User: How does a minibinder grip a surface where charged groups, polar backbone and greasy side chains lie side by side, each needing something different in exchange for its water? The target is a peptidase domain protein from Methanomicrobiaceae, possibly a single domain of it.

Target sequence: MITCTASAQIIEEKNGYIVRSGYDVEEETGVLSMNSLASSLYSIRQGDINYHSNYVSSGKTLITYDVDWGDSDNDLGLQVVTPDGTYLGYYHDSIDGSTDGRIYLEISNPGDLSSGSWKGRVRGYSVSGTEYYDWEVIAA

Starting binder: GQQLSKEEERYMRVFVRRAFRKAVRRRRAQQGLPVYHQRYRLSGVTAQDALREMRELGDTSPDAFVDAFRYNFSPENAEALKAYLRREAAQ

Backbone model:
Amino acid sequence: MITCTASAQIIEEKNGYIVRSGYDVEEETGVLSMNSLASSLYSIRQGDINYHSNYVSSGKTLITYDVDWGDSDNDLGLQVVTPDGTYLGYYHDSIDGSTDGRIYLEISNPGDLSSGSWKGRVRGYSVSGTEYYDWEVIAA
Amino acid sequence: GQQLSKEEERYMRVFVRRAFRKAVRRRRAQQGLPVYHQRYRLSGVTAQDALREMRELGDTSPDAFVDAFRYNFSPENAEALKAYLRREAAQ
């Protein structure tokens, strides 16, 4: 069953950025990216911080982050650093009311997103052995 | 058969969830529907859910499903995933 009936919620608002997390509904819009299947999964251990960077060209209005490790026993956190130096997070899979081993975020602001390097930091807050996660970032 | 180590099982679980989400996104793109946004979430997807979706999409076997993405895996991981999905499909 789709596990949640709540609509998308603002989970942080900072320096004009609005960070939302949400649940499945029947109607959707978006852009498919096939390139995210081309890479190996990332690995992480207790206390590690993995650094990711994604370039966002000018004219984008929404950036999404999808970090999926699928393991309710391990706790990973995500921090996003915008090109203009705004620190968002750390966020955990509990932000959507379910500790299902996945963090899904949508980040926007009143205008276009800052163009440039958007950084993502994945931290192993509680990890037994090695955990693996999928990393997918889409700007639209 | 063979048992996966805990770490291999974790890898395969995340890999199956990735493959399932990409399959759903591909189908939605083919229908002109959106492929992401805050209102659509596939949390909790199991191997059995992925196998059910593969059959609904007309895939004839786990092997065909994995082979659609074979350039994304080492041969060893591709074979392990096929074996895993075949085992799950037999249930």

Model: Comparing variants shows which pairings are favored. All structures and rankings here come from computer prediction, with nothing measured at the bench. Each candidate is built on the current lead, initially the starting binder, and judged against it.

User: What do Y11->R and R28->W do together in the binder's first helix?

Model: The starting binder has no reliable placement on the target, so neither old residue has contacts to describe. The candidate ranks worse. Its placement is also uncertain, which leaves the decline unexplained.

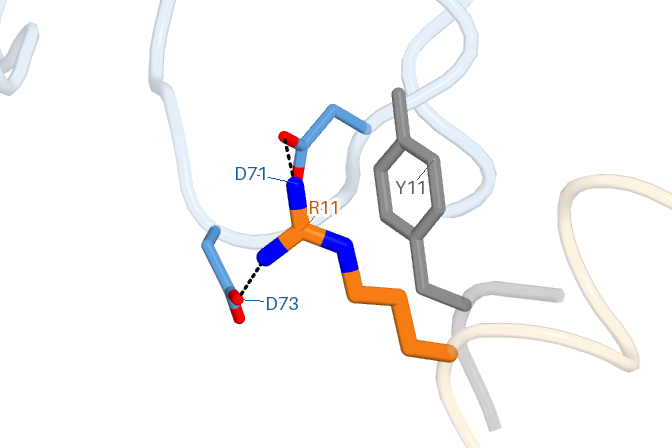
Y11->R near target D71 and D73, with the old binder laid onto the new pose, the old side chain gray, the new one orange and target residues blue. The close-ups each come from a single predicted structure, whose polar contacts are dashed; the description keeps to bonds found in a majority of the models.

User: And R17->S, in the same helix?

Model: The partners of binder R17 are unknown at this stage. Serine underperforms in silico. The mutation removes a long, positive side chain, but there is no dependable pose to show why that matters.

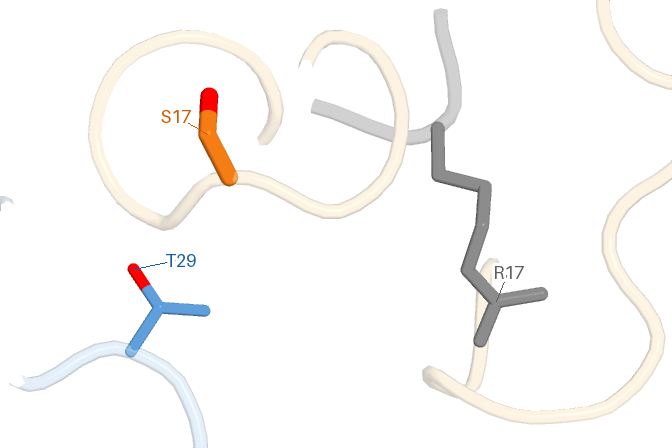
R17->S near target T29, with the old binder laid onto the new pose.

User: What about R10->Q in the first helix with R41->K in the following loop?

Model: Again, the old residues have no trustworthy contacts. This pair ranks worse. Glutamine removes a charge and lysine keeps one, but the complex stays unresolved and their effects cannot be separated.

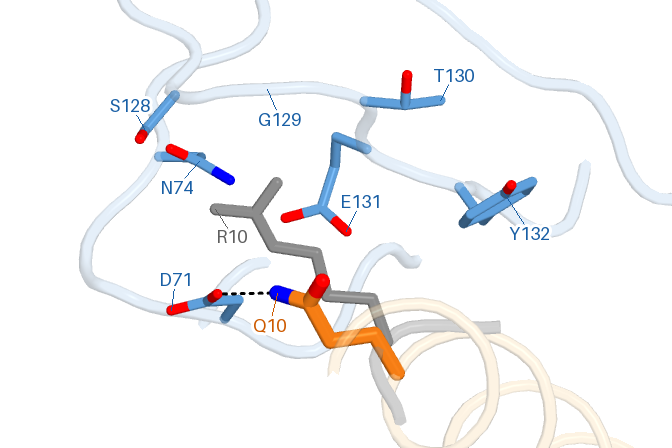
R10->Q with target D71, N74 and S128 through Y132.

User: How do the loop mutations Q38->I and R41->D fare?

Model: Neither original residue can be placed against the target. The candidate ranks far better and becomes the current lead, carrying both mutations forward. A defined pose appears, in which the backbone of binder I38 hydrogen-bonds to target Y104 and binder D41 grazes target R102. Removing a positive charge near that arginine may relieve repulsion, while the branched isoleucine may favor an extended backbone. Neither mutation can be credited alone.

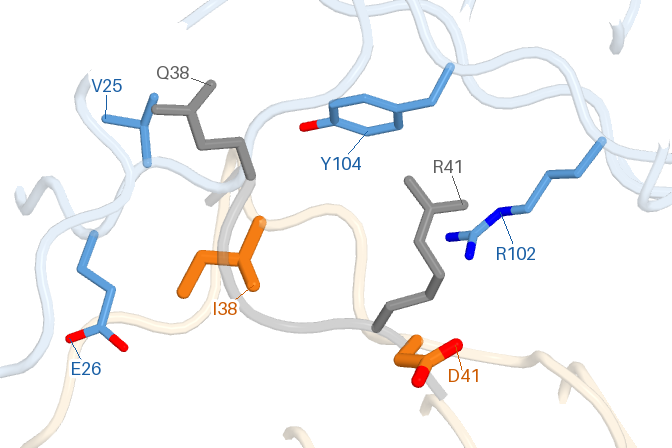
Q38->I and R41->D with target V25, E26, R102 and Y104, the old binder laid onto the new pose.

User: What happens with R28->K in the first helix?

Model: Binder R28 has no consistent partner on the target. The ranking is essentially unchanged, so the current lead stays. Lysine just brushes target E27, and binder R13 gains packing against target G70 and D71. Position 28 seems peripheral enough to take either positive residue.

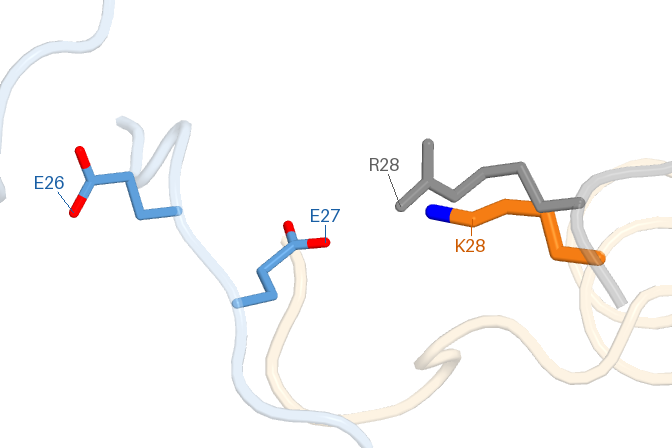
R28->K beside target E26 and E27.

User: Suppose R13->Y in the first helix comes with N72->F in the third?

Model: Binder R13 forms a salt bridge with target D71, while binder N72 lightly touches target A38 and S39. The combination underperforms in silico. Tyrosine rests against target G70 without the bridge, and phenylalanine finds no lasting contact. The lost charge pair is a plausible cost, although binder F15 and R17 also lose packing and either mutation could be responsible.

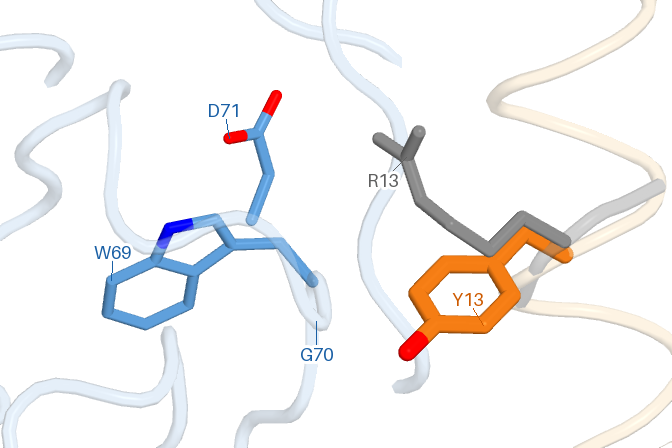
R13->Y with target W69, G70 and D71.

User: What does H37->Y do in the binder's loop?

Model: Binder H37 nestles among target L62, T64, I138, A139 and A140, hydrogen-bonding to T64 and, through its backbone, to target Y104. Tyrosine ranks worse. It touches target E28, L62, T64 and A140, but the hydrogen bonds disappear. The larger ring probably cannot reproduce histidine's fit and polar geometry.

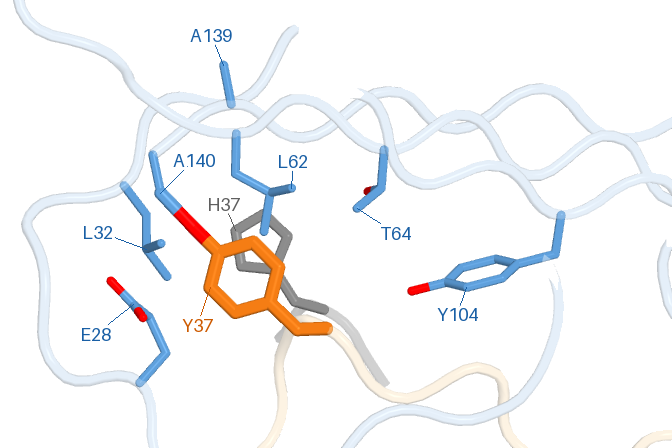
H37->Y among target E28, L62, T64, Y104 and A140.

User: And R10->Y, near the start of the first helix?

Model: Binder R10 makes salt bridges with target D71 and E131, hydrogen-bonds to the target backbone at S128 and T130, and lies against target T130 through Y132. The candidate ranks far worse, and its placement becomes unreliable. Tyrosine presumably cannot replace a guanidinium group that offers both positive charge and hydrogen bonds in several directions.

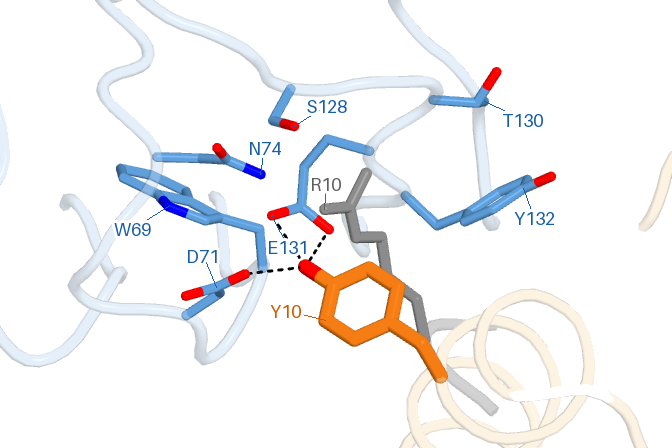
R10->Y with target D71, S128, T130, E131 and Y132.

User: How does Y11->R behave by itself on the current lead?

Model: In the first helix, binder Y11 leans on target L41 and Y132. The result is about level, and the mutation is not kept. Arginine retains target Y132 but leaves L41, while binder V14 picks up contact with that same tyrosine. Such small gains and losses may cancel.

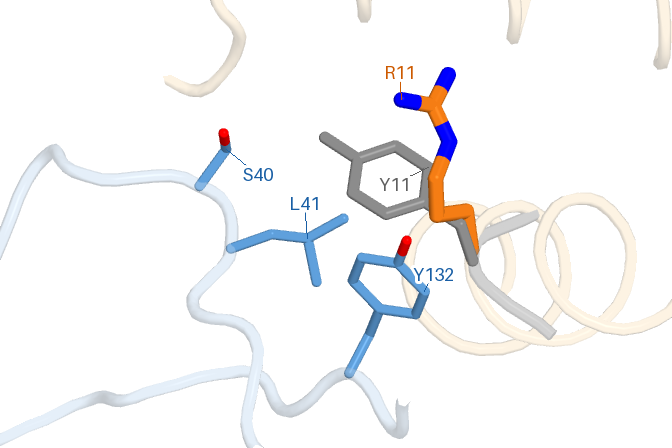
Y11->R with target S40, L41 and Y132.

User: What about Y40->W in the loop?

Model: Binder Y40 uses its backbone to hydrogen-bond with target R102. With tryptophan, the design underperforms in silico. That bond survives, but the one from binder I38 to target Y104 is among the contacts lost, suggesting that the bulkier ring shifts the neighboring loop.

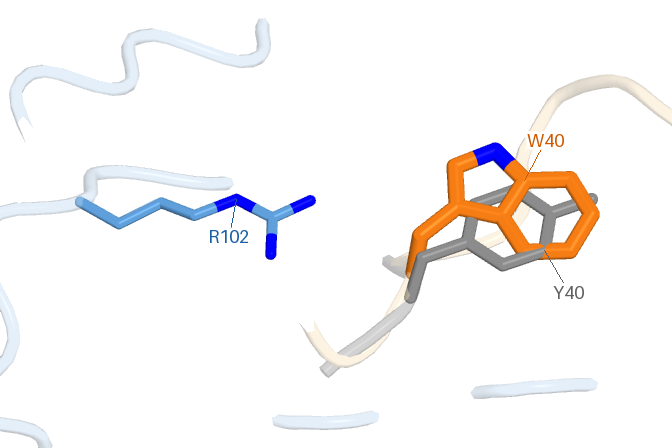
Y40->W beside target R102.

User: And Y11->F in the first helix together with D41->G in the loop?

Model: Binder Y11 sits against target L41 and Y132, and binder D41 only skims target R102. The pair ranks worse. Phenylalanine preserves the ring's packing, glycine has no regular partner, and binder V14 and F15 lose contact with target L41. A floppier loop, the lost negative charge or the missing hydroxyl could each contribute.

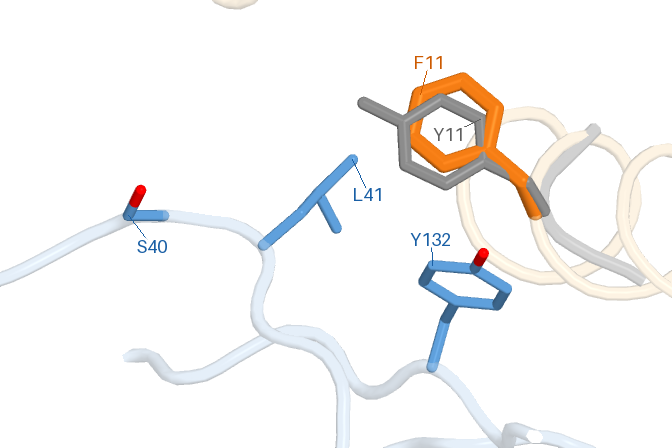
Y11->F with target S40, L41 and Y132.

User: What follows from Y36->R in the loop?

Model: Binder Y36 covers a hydrophobic patch formed by target L32, M34 and I138. This candidate underperforms by a wide margin in silico. Arginine scarcely reaches target S33, and binder I38 loses its backbone bond to target Y104. A charged tip is probably a poor substitute for an aromatic face on this greasy patch.

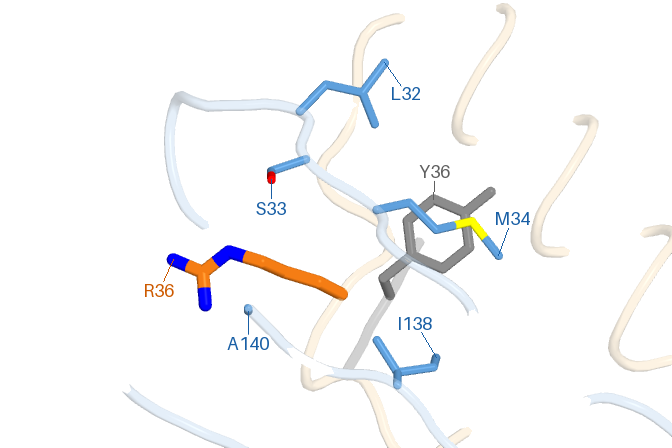
Y36->R with target L32, S33, M34 and I138.

User: How does K22->L in the first helix compare?

Model: Binder K22 makes no persistent contact with the target. Leucine ranks better, and this candidate becomes the current lead. The new side chain only grazes target L37, but binder R21 gains a salt bridge to target E136 and binder R17 gains packing on target D68, while binder V14 loses target Y133. Leucine favors helices, so the benefit may come indirectly, through a steadier or better-seated helix.

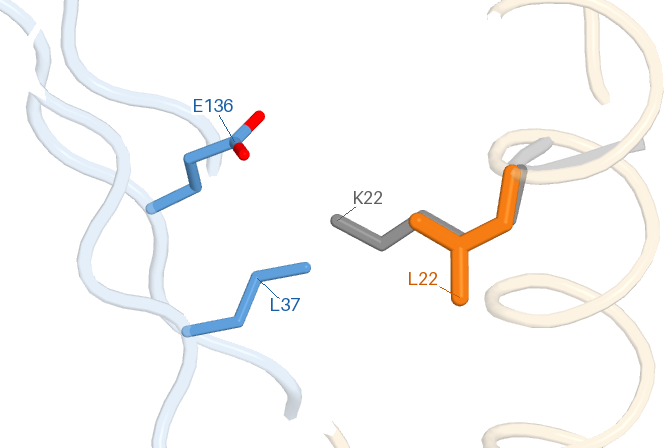
K22->L near target L37 and E136.

User: What about V14->R, along that helix?

Model: Binder V14 tucks against target L41, W69 and D134. Arginine ranks far worse, leaving no dependable pose. Although acidic target residues are nearby, a space suited to compact valine probably cannot accommodate such a long, charged side chain.

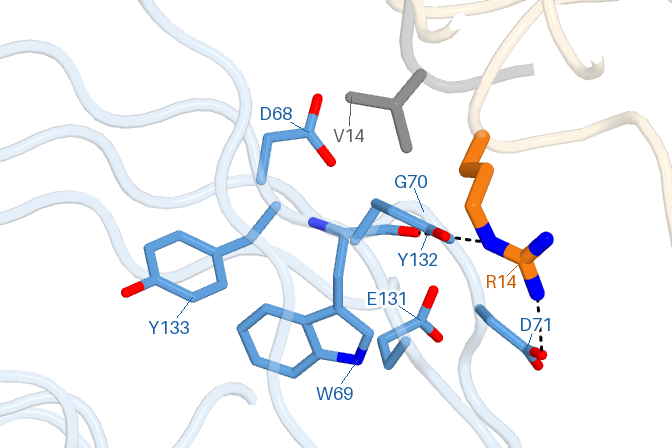
V14->R with target D68 through D71 and E131 through Y133.

User: And R17->E, a helical turn further on?

Model: Binder R17 lies against target D68 and G70 and forms a salt bridge with that aspartate. The charge reversal underperforms severely in silico. The binder can no longer be placed reliably, plausibly because attraction to the target's carboxylate turns into repulsion.

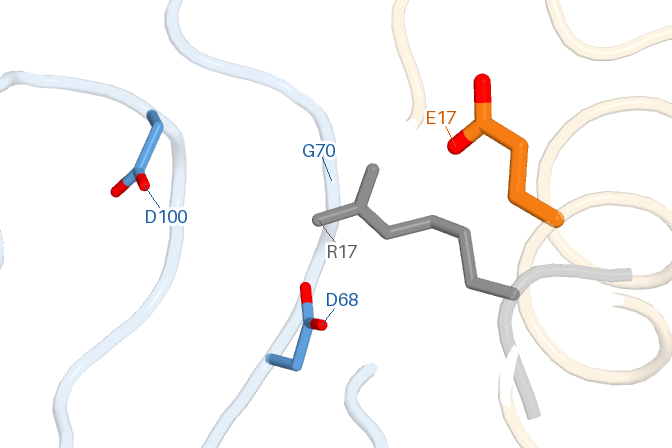
R17->E with target D68, G70 and D100.

User: What if H37->Y is paired with I38->R in the loop?

Model: Binder H37 occupies its niche around target L62, T64 and I138 through A140, bonding to T64, and both old residues make backbone hydrogen bonds to target Y104. The candidate ranks worse. Tyrosine keeps only target I138, arginine meets target E26, and those hydrogen bonds vanish. This agrees with H37->Y alone, so the arginine's own effect is unclear.

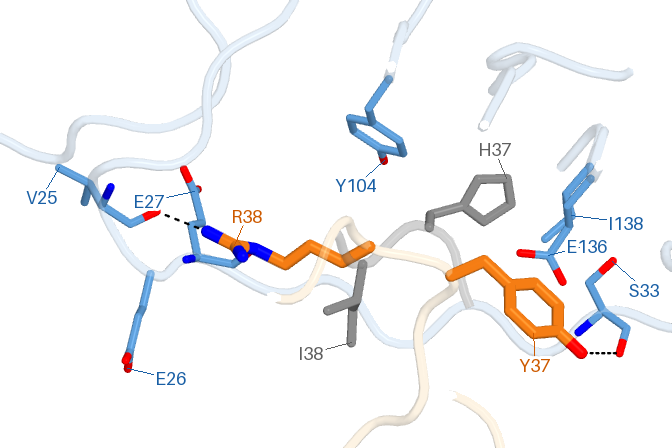
H37->Y and I38->R with target E26, Y104 and I138.

User: How does R21->K in the first helix turn out?

Model: Binder R21 forms salt bridges with target D66, D134 and E136, while sitting close to the positive target R102. Lysine ranks about the same and is not carried forward. It keeps the bridges to target D66 and E136, and new hydrogen bonds join binder R39 to target R102 and binder S43 to target D100. Positive charge seems to matter more here than arginine's particular shape.

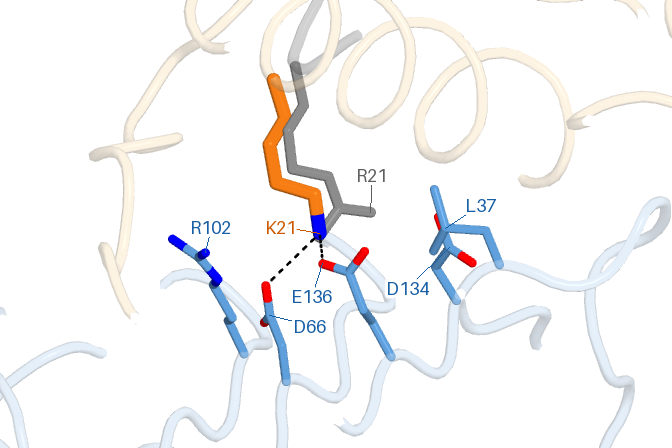
R21->K with target D66, R102, D134 and E136.

User: Which design comes out on top overall?

Model: The one carrying K22->L, Q38->I and R41->D, which ranks far better than the start and has a confidently predicted interface.

Its sequence: GQQLSKEEERYMRVFVRRAFRLAVRRRRAQQGLPVYHIRYDLSGVTAQDALREMRELGDTSPDAFVDAFRYNFSPENAEALKAYLRREAAQ

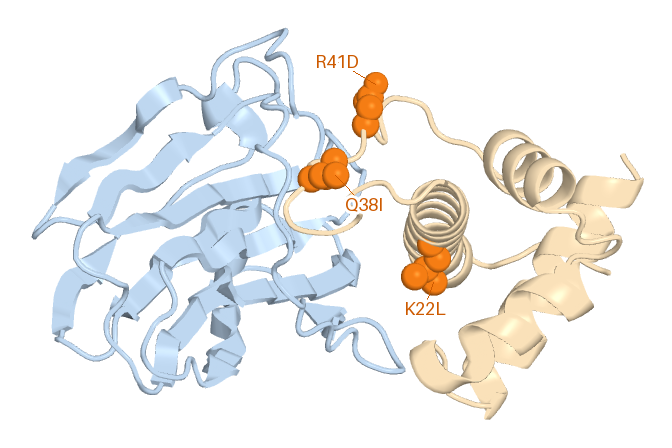
The whole final complex, with the target pale blue, the binder pale orange and side chains that differ from the start as orange spheres.

User: So what does this target want from a binder?

Model: The predictions favor a helix that presents positive side chains to the target's acids. Binder R10 and R13 meet target D71, binder R17 meets target D68, and binder R18, R21 and R25 serve the cluster of target D66, D134 and E136. Lysine is tolerated at binder position 21. Among these charges, compact binder V14 and aromatic Y11 and F15 cover target L41, although position 11 also accepts arginine. Leucine is preferred to lysine at binder position 22.

In the binder's loop, they favor an aromatic Y36 against target I138, histidine at 37 beside target T64, and the I38 and D41 pairing, with backbone hydrogen bonds to target R102 and Y104. Binder S74 and N77 add hydrogen bonds around target S39 and S40, though no mutation probes them.

The predictions most strongly disfavor tyrosine at binder position 10, a negative charge at 17, and arginine in the packing positions 14 and 36. Larger rings at binder positions 37 and 40 also rank worse. Positive charge appears most useful where it has both an acidic partner and room to reach it.